# A nanobody against a Shewanella Arm domain protein

An aspartate stood out on a helix of the target, the Arm DNA-binding domain-containing protein of Shewanella algae. The starting nanobody surrounded it with charged, polar and hydrophobic side chains. All structures here were modeled, so every effect on binding is a prediction rather than a measurement.

Target sequence: MGVTIIGSLTVKEIEAKLRQSAVGRHADGDGLYLVRPKSGEPYWMQRYTYAGKRKEMTFAKYGDLKLADARLQAAEQMKQVRLGCNPIQVRQQVARSTYPSRYRAEPV

Starting nanobody: DVQLQASGGGSVQAGGSLRLSCVASQNIASFLSMGWYRQVPGSQRERVALIFGSTTSYAGSVEGRFTISRDNAKNSIYLQMNNLKPEDSAVYYCRAIDLGGYWGQGTQVTVSS

This is the structural model for those sequences.
Amino acid sequence: MGVTIIGSLTVKEIEAKLRQSAVGRHADGDGLYLVRPKSGEPYWMQRYTYAGKRKEMTFAKYGDLKLADARLQAAEQMKQVRLGCNPIQVRQQVARSTYPSRYRAEPV
Amino acid sequence: DVQLQASGGGSVQAGGSLRLSCVASQNIASFLSMGWYRQVPGSQRERVALIFGSTTSYAGSVEGRFTISRDNAKNSIYLQMNNLKPEDSAVYYCRAIDLGGYWGQGTQVTVSS
């Protein structure tokens, strides 16, 4: 593979954090976080800056995307940001037409 | 509403090929991440192939044999399955991950020895 996505988390660290119920936001780098909430499933969140403002977008449950796939999606999300697109607005448009508001990304 | 319709399943002998299609009722260019999962009765659904924009990711058991592709103009993703094996027999589902894991209808693939 000519392209490697590098981050600071490992699968072993993630599994240990989940076993320990370590509540919090666990950074992988480049704005990618694994979030362990008080209750509910762990999920992936992307932190980025758009139009001078910090944004945070939840984009997948950990059960749906493992670390390697989450990194690939995060890289694509950041590519869209660099090209001037705001991923959270695209997701909000789809969620509003398809799902209740509880599935929309939350602004920071 | 987003509707996902998977098709192209069927019966084939080992070593054969099938091409699965998944058509969305809405513009899939808005969906960053889509893919294919499969399920054998009594097991959990497993990841087969994902596409994130133009980047792809495969399960190790299908890498080199399966190819996911995306055609935004036709609102479709595809799974080209070559050199099929009996262990590839399953119901295949397409999915738009950006919608919190929405599952489309499945299509049965049966591979006989």

Numbering runs sequentially along each chain, not by an antibody scheme. That aspartate, the target's Asp69, formed a salt bridge with binder Arg47 and a hydrogen bond with binder Ser57. Nearby, binder Arg95 paired with target Asp64, and binder Phe52 lay across the helix bearing Leu72 and Gln73. Each candidate below added binder mutations to the template, the best design up to that point.

## CDR1, CDR2 and the helical face

The predicted effect of L32M with G100N on binding was positive. In CDR1, Leu32 had rested against target Gln77, whereas methionine found no lasting partner. In CDR3, Asn100 grazed target Phe59, Ala60, Lys61 and Asp64, where glycine had made no regular contact. Such light touches hardly explained the gain, but both mutations entered the template.

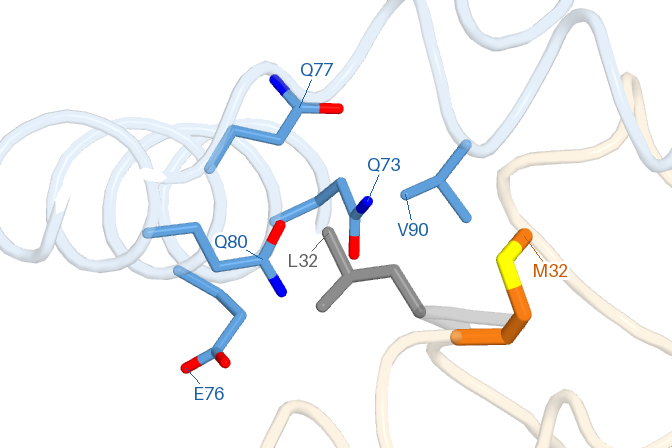
L32M near target Gln73, Gln77 and Gln80, with the old side chain gray, the new one orange and target residues blue. The close-ups each come from a single predicted structure, whose polar contacts are dashed; the discussion ignores those that don't recur across predictions.

The L50F and T55K variant was a weaker predicted binder than the template. Both positions lie in CDR2. Phe50 extended leucine's contact with target Asp69 to Leu65 and Leu72, while Lys55 kept threonine's contact with Leu72 but lost Val3. The binder moved, and its Phe52 traded Asp69 and Leu72 for Gln77. The added bulk may have displaced a well-seated ring.

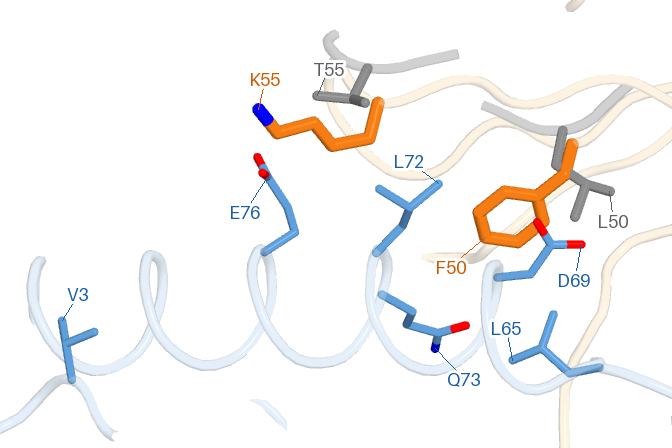
L50F and T55K with target Leu65, Asp69 and Leu72.

With S57D and L99P, modeled binding fell far below the template's. Ser57 in CDR2 had hydrogen-bonded to target Asp69; aspartate, plausibly repelled by the like charge, went instead to Gly2, Leu72 and the backbone of Val3. In CDR3, Leu99 had brushed target Phe59, Arg91 and Val94, and proline settled against Thr58 and Phe59. In the altered pose, binder Phe52 lost Gln73 and binder Thr55 lost Leu72.

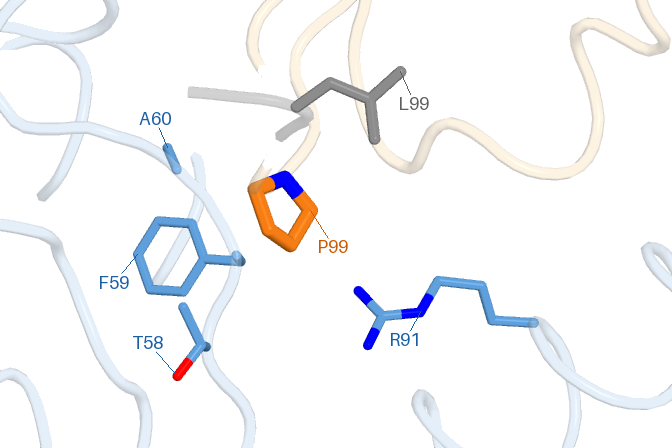
L99P near target Thr58, Phe59 and Arg91, with the old binder laid onto the new pose.

Modeling suggested that, with F31L and T55V, the binder lost affinity. Phe31 in CDR1 had covered target Gln80 and Val90, but the smaller leucine reached only Val90. Valine, shaped like threonine but lacking its hydroxyl, only skimmed Leu72 and Glu76, where Thr55 had leaned on Val3 and Leu72. The binder shifted and its Phe52 left Asp69, so looser packing was a plausible cause.

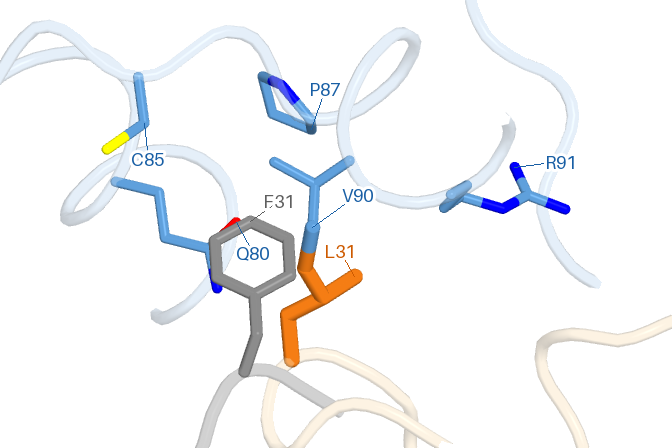
F31L beside target Gln80 and Val90.

For Q26K with L50M, the predicted verdict was essentially no change. Position 26 in CDR1 swapped faint contacts with target Val94 and Ser97 for one with target Tyr99. Met50 only grazed Leu65 and Asp69, where leucine had sat firmly against Asp69. As the binder resettled, its Ser57 lost the hydrogen bond to Asp69 and its Ser54 gained one to Lys79. Gains and losses may have canceled, and the template stayed.

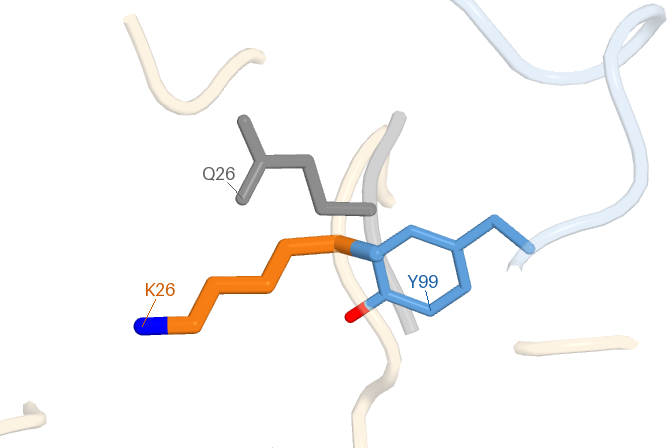
Q26K near target Tyr99, with the old binder laid onto the new pose.

## CDR3 and its neighbors

Predicted affinity after L99S and Y102G was reduced. Serine gave up leucine's light contacts with target Phe59, Arg91 and Val94, while position 102, also in CDR3, engaged the target with neither side chain. The binder moved, perhaps because it had lost a small hydrophobic foothold or because glycine loosened the loop.

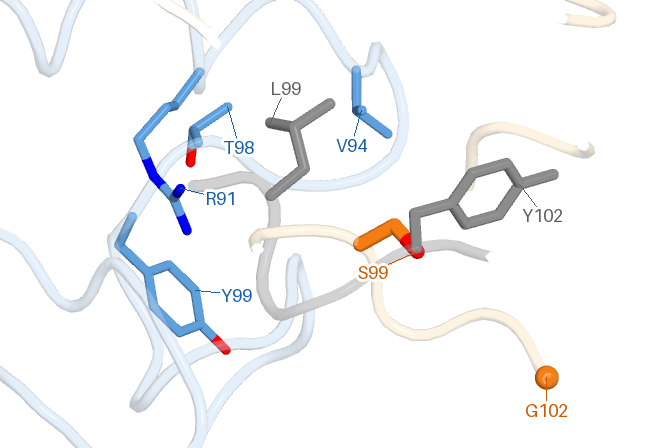
L99S and Y102G with target Arg91, Val94 and Thr98.

The computed effect of R95Y with L99V was strongly negative. No reliable complex emerged, so the new contacts were unknown. Arg95 in CDR3 had formed the salt bridge with target Asp64, which neutral tyrosine cannot replace. That was a likely cause, although valine also shortened the side chain that had reached toward Phe59.

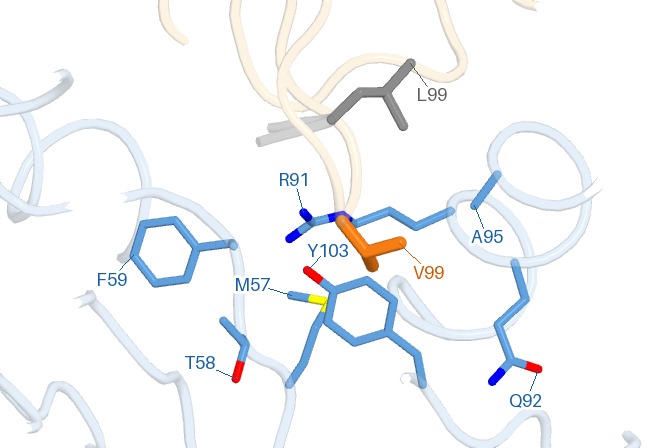
L99V near target Thr58, Phe59 and Arg91, with the variant laid onto the earlier design's pose.

The S33K and L99I variant was predicted to bind far more weakly, and it too could not be placed with confidence. Ser33 in CDR1 had hydrogen-bonded to target Gln73, and a long, charged lysine may not have fitted there. Isoleucine, which branches closer to the backbone than leucine, could also have disturbed CDR3.

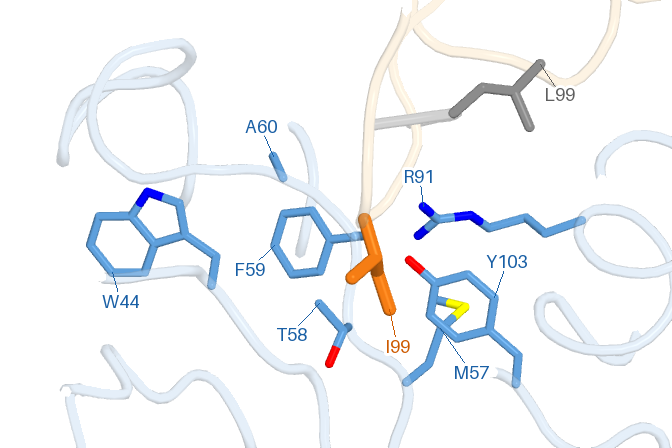
L99I near target Thr58, Phe59 and Arg91, with the variant laid onto the earlier design's pose.

F31L with S57T brought modeled binding down. Threonine preserved serine's hydrogen bond to target Asp69, but Leu31 merely brushed Val90 and Val94 as the binder shifted, giving up phenylalanine's fuller contact with Gln80 and Val90. Both candidates carrying F31L had slipped, which suggested that the ring mattered, though it was never changed alone.

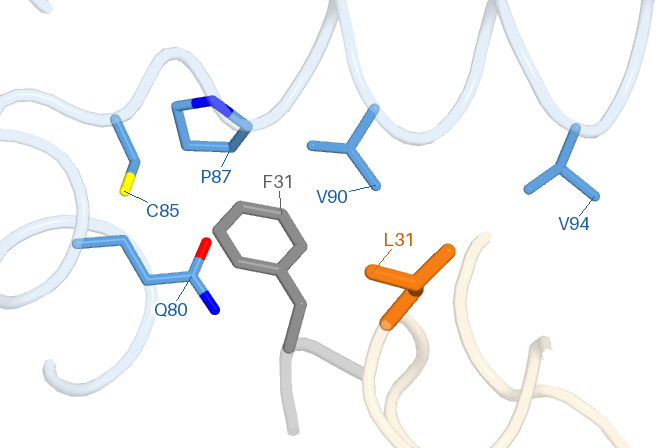
F31L among target Gln80, Val90 and Val94.

Modeling suggested that, with S30A and L99Y, the binder gained affinity. Position 30 in CDR1 had no stable partner before or after. Where leucine had made only glancing contacts, binder Tyr99 lay along the target's strand residues Tyr43, Thr58, Phe59, Ala60 and Lys61, and its backbone hydrogen-bonded to that of Phe59. In the new pose, binder Ile97 also gained a backbone hydrogen bond to target Arg91.

A broad ring suits the flat face of a sheet, making tyrosine the likelier contributor, though the mutations were not separated. Both joined the template.

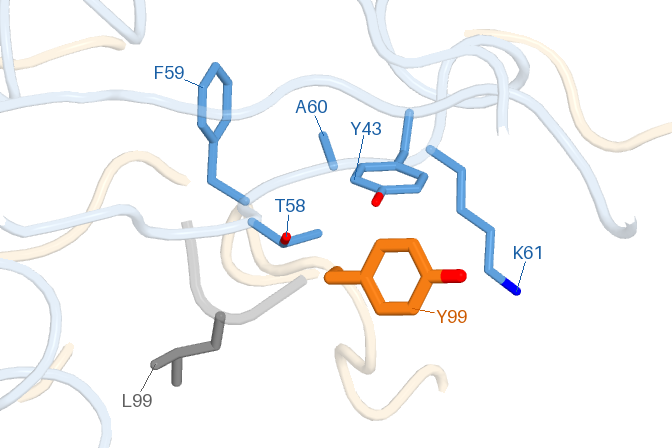
L99Y with target Tyr43 and Thr58 through Lys61, with the old binder laid onto the new pose.

For I97L with Y99H, the computed verdict was severe impairment. Ile97 in CDR3 had nestled against target Leu65 and Gln73 and bonded to Arg91 through its backbone; leucine only skimmed Asp64 and Leu65. Of tyrosine's partners, the smaller, more polar histidine kept just Thr58. The binder moved, losing the salt bridge from its Asp98 to Arg91 and the backbone hydrogen bond from its Phe31 to Gln80. CDR3 seemed to depend on exact shape.

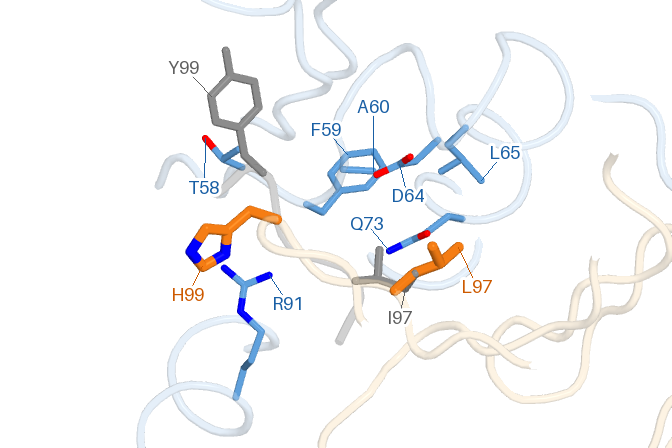
Y99H and I97L with target Thr58, Phe59, Leu65 and Gln73.

## Around Gln73 and out to the rim

Expected affinity after S33F and G53L was reduced. Phe33 exchanged serine's hydrogen bond to target Gln73 for contact with Leu65. In CDR2, Leu53 pressed against Glu76, Gln80 and Val90, where glycine had only approached Glu76. The binder shifted toward new contacts with Glu76, but its Tyr37 lost a hydrogen bond to the Asp64 backbone, its Phe31 lost one to Gln80, and its Phe52 left Asp69. The extra bulk apparently cost more than it supplied.

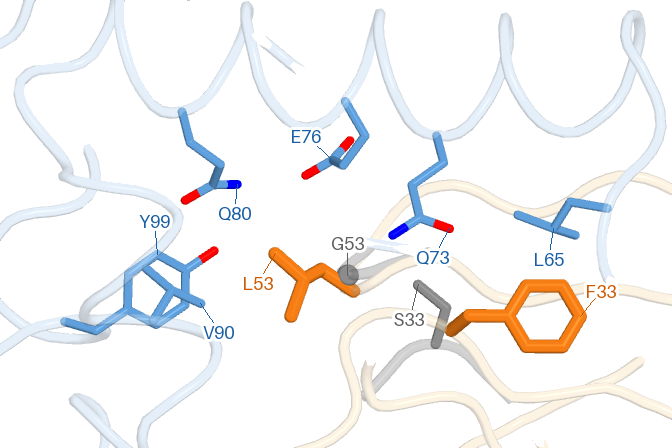
G53L and S33F with target Leu65, Gln73, Glu76 and Gln80, with the old binder laid onto the new pose.

The predicted effect of A30S with Y99G was negative. The restored serine met target Val94 and Ala95, which alanine had not. Glycine kept the backbone hydrogen bond to Phe59 but lost all of tyrosine's packing along the strand, and the repositioned binder's Asp98 lost its salt bridge to Arg91. The backbone bond therefore seemed insufficient without the ring.

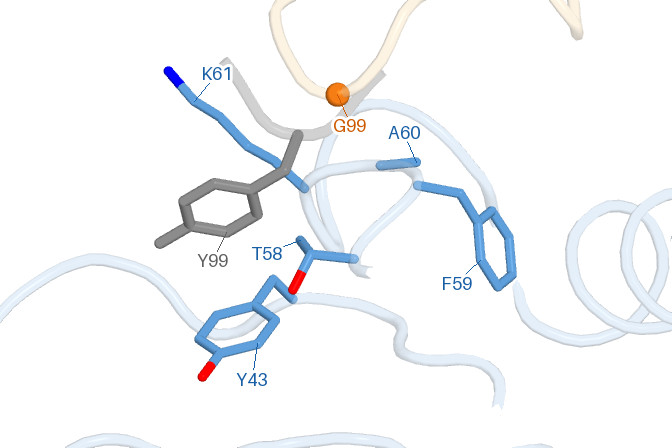
Y99G beside target Tyr43 and Thr58 through Lys61.

The S54E and Y102N variant was a stronger predicted binder than the template. Neither position 54 in CDR2 nor position 102 in CDR3 held a consistent target contact before or after, so contacts did not explain the gain. Both mutations were carried forward.

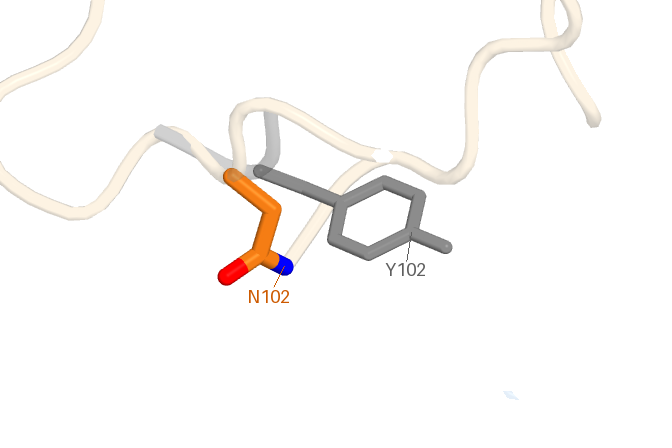
Y102N, with the old binder laid onto the new pose and no target residue close enough to draw.

S33Q with F52K sent modeled binding sharply down and left no trustworthy pose. Phe52 had covered target Asp69, Leu72 and Gln73, and a flexible, charged lysine was probably a poor substitute for that flat surface. Glutamine can form hydrogen bonds, but it may have been too long to reproduce Ser33's bond to Gln73.

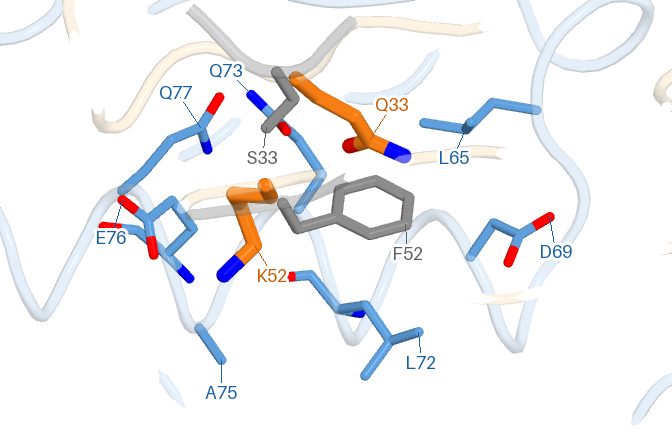
F52K and S33Q near target Asp69, Leu72 and Gln73, with the variant laid onto the earlier design's pose.

Modeling suggested that, with S33I and Y99G, the binder lost much of its affinity, and no dependable complex formed. Isoleucine removed the hydroxyl that had bonded to target Gln73, and glycine removed the ring from the strand. The earlier Y99G candidate had still docked, which pointed to Ile33 as an added burden, although the two differed elsewhere too.

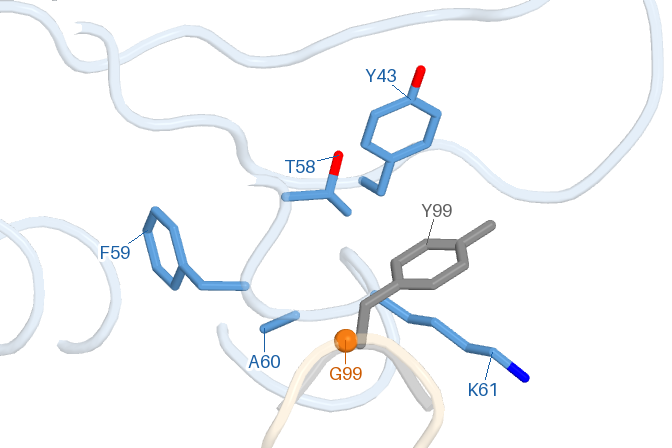
Y99G with target Tyr43, Phe59 and Lys61.

For Q26H with T56S, the predicted verdict was little or no change. His26 rested against target Ser97 and Thr98, where glutamine had only grazed Ser97, and position 56 in CDR2 stayed without a steady partner. Added contact at this edge seemed to matter little, and neither mutation was kept.

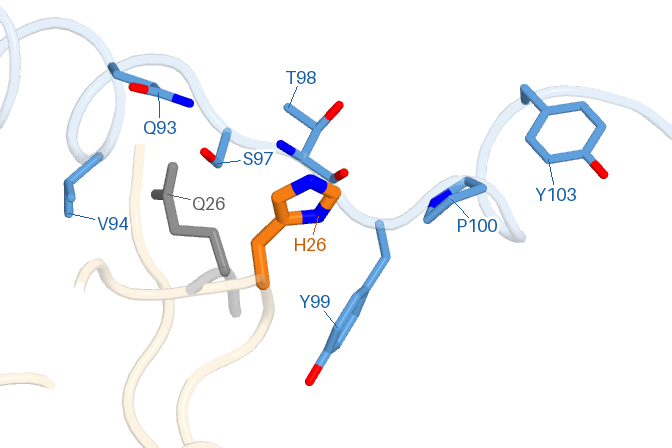
Q26H near target Ser97 and Thr98.

## The whole interface

The best design carried S30A, L32M, S54E, L99Y, G100N and Y102N. It was predicted to bind far better than the starting nanobody, with moderate confidence in the modeled interface.

Final nanobody: DVQLQASGGGSVQAGGSLRLSCVASQNIAAFMSMGWYRQVPGSQRERVALIFGETTSYAGSVEGRFTISRDNAKNSIYLQMNNLKPEDSAVYYCRAIDYNGNWGQGTQVTVSS

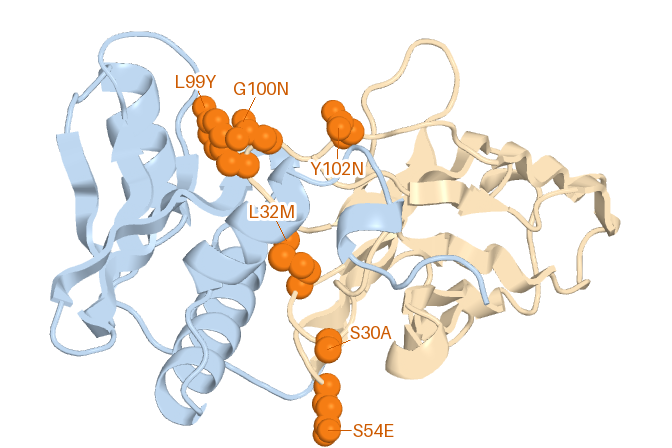
The final complex, with the target pale blue, the binder pale orange and side chains that differ from the start as orange spheres.

The predictions favored a binder that meets the target's charges directly: Arg47 against Asp69, Arg95 against Asp64 and Asp98 against Arg91. Binder Tyr37 added a hydrogen bond to the Asp64 backbone, and a small hydroxyl side chain at binder position 57 suited Asp69.

They also favored aromatic rings, with binder Phe52 across the Asp69 to Gln73 helix, Phe31 beside Val90 and Tyr99 along the Thr58 to Lys61 strand. Between these, binder Ile97 fitted against Leu65 and Gln73, while Ser33 bonded to Gln73. Every candidate with a larger residue at position 33 fared worse.

Because mutations came in pairs, individual blame remained an inference. Still, the predictions argued against shrinking those rings, removing the charge at binder position 95, placing an acid opposite target Asp69, or crowding the helical face with bulkier side chains.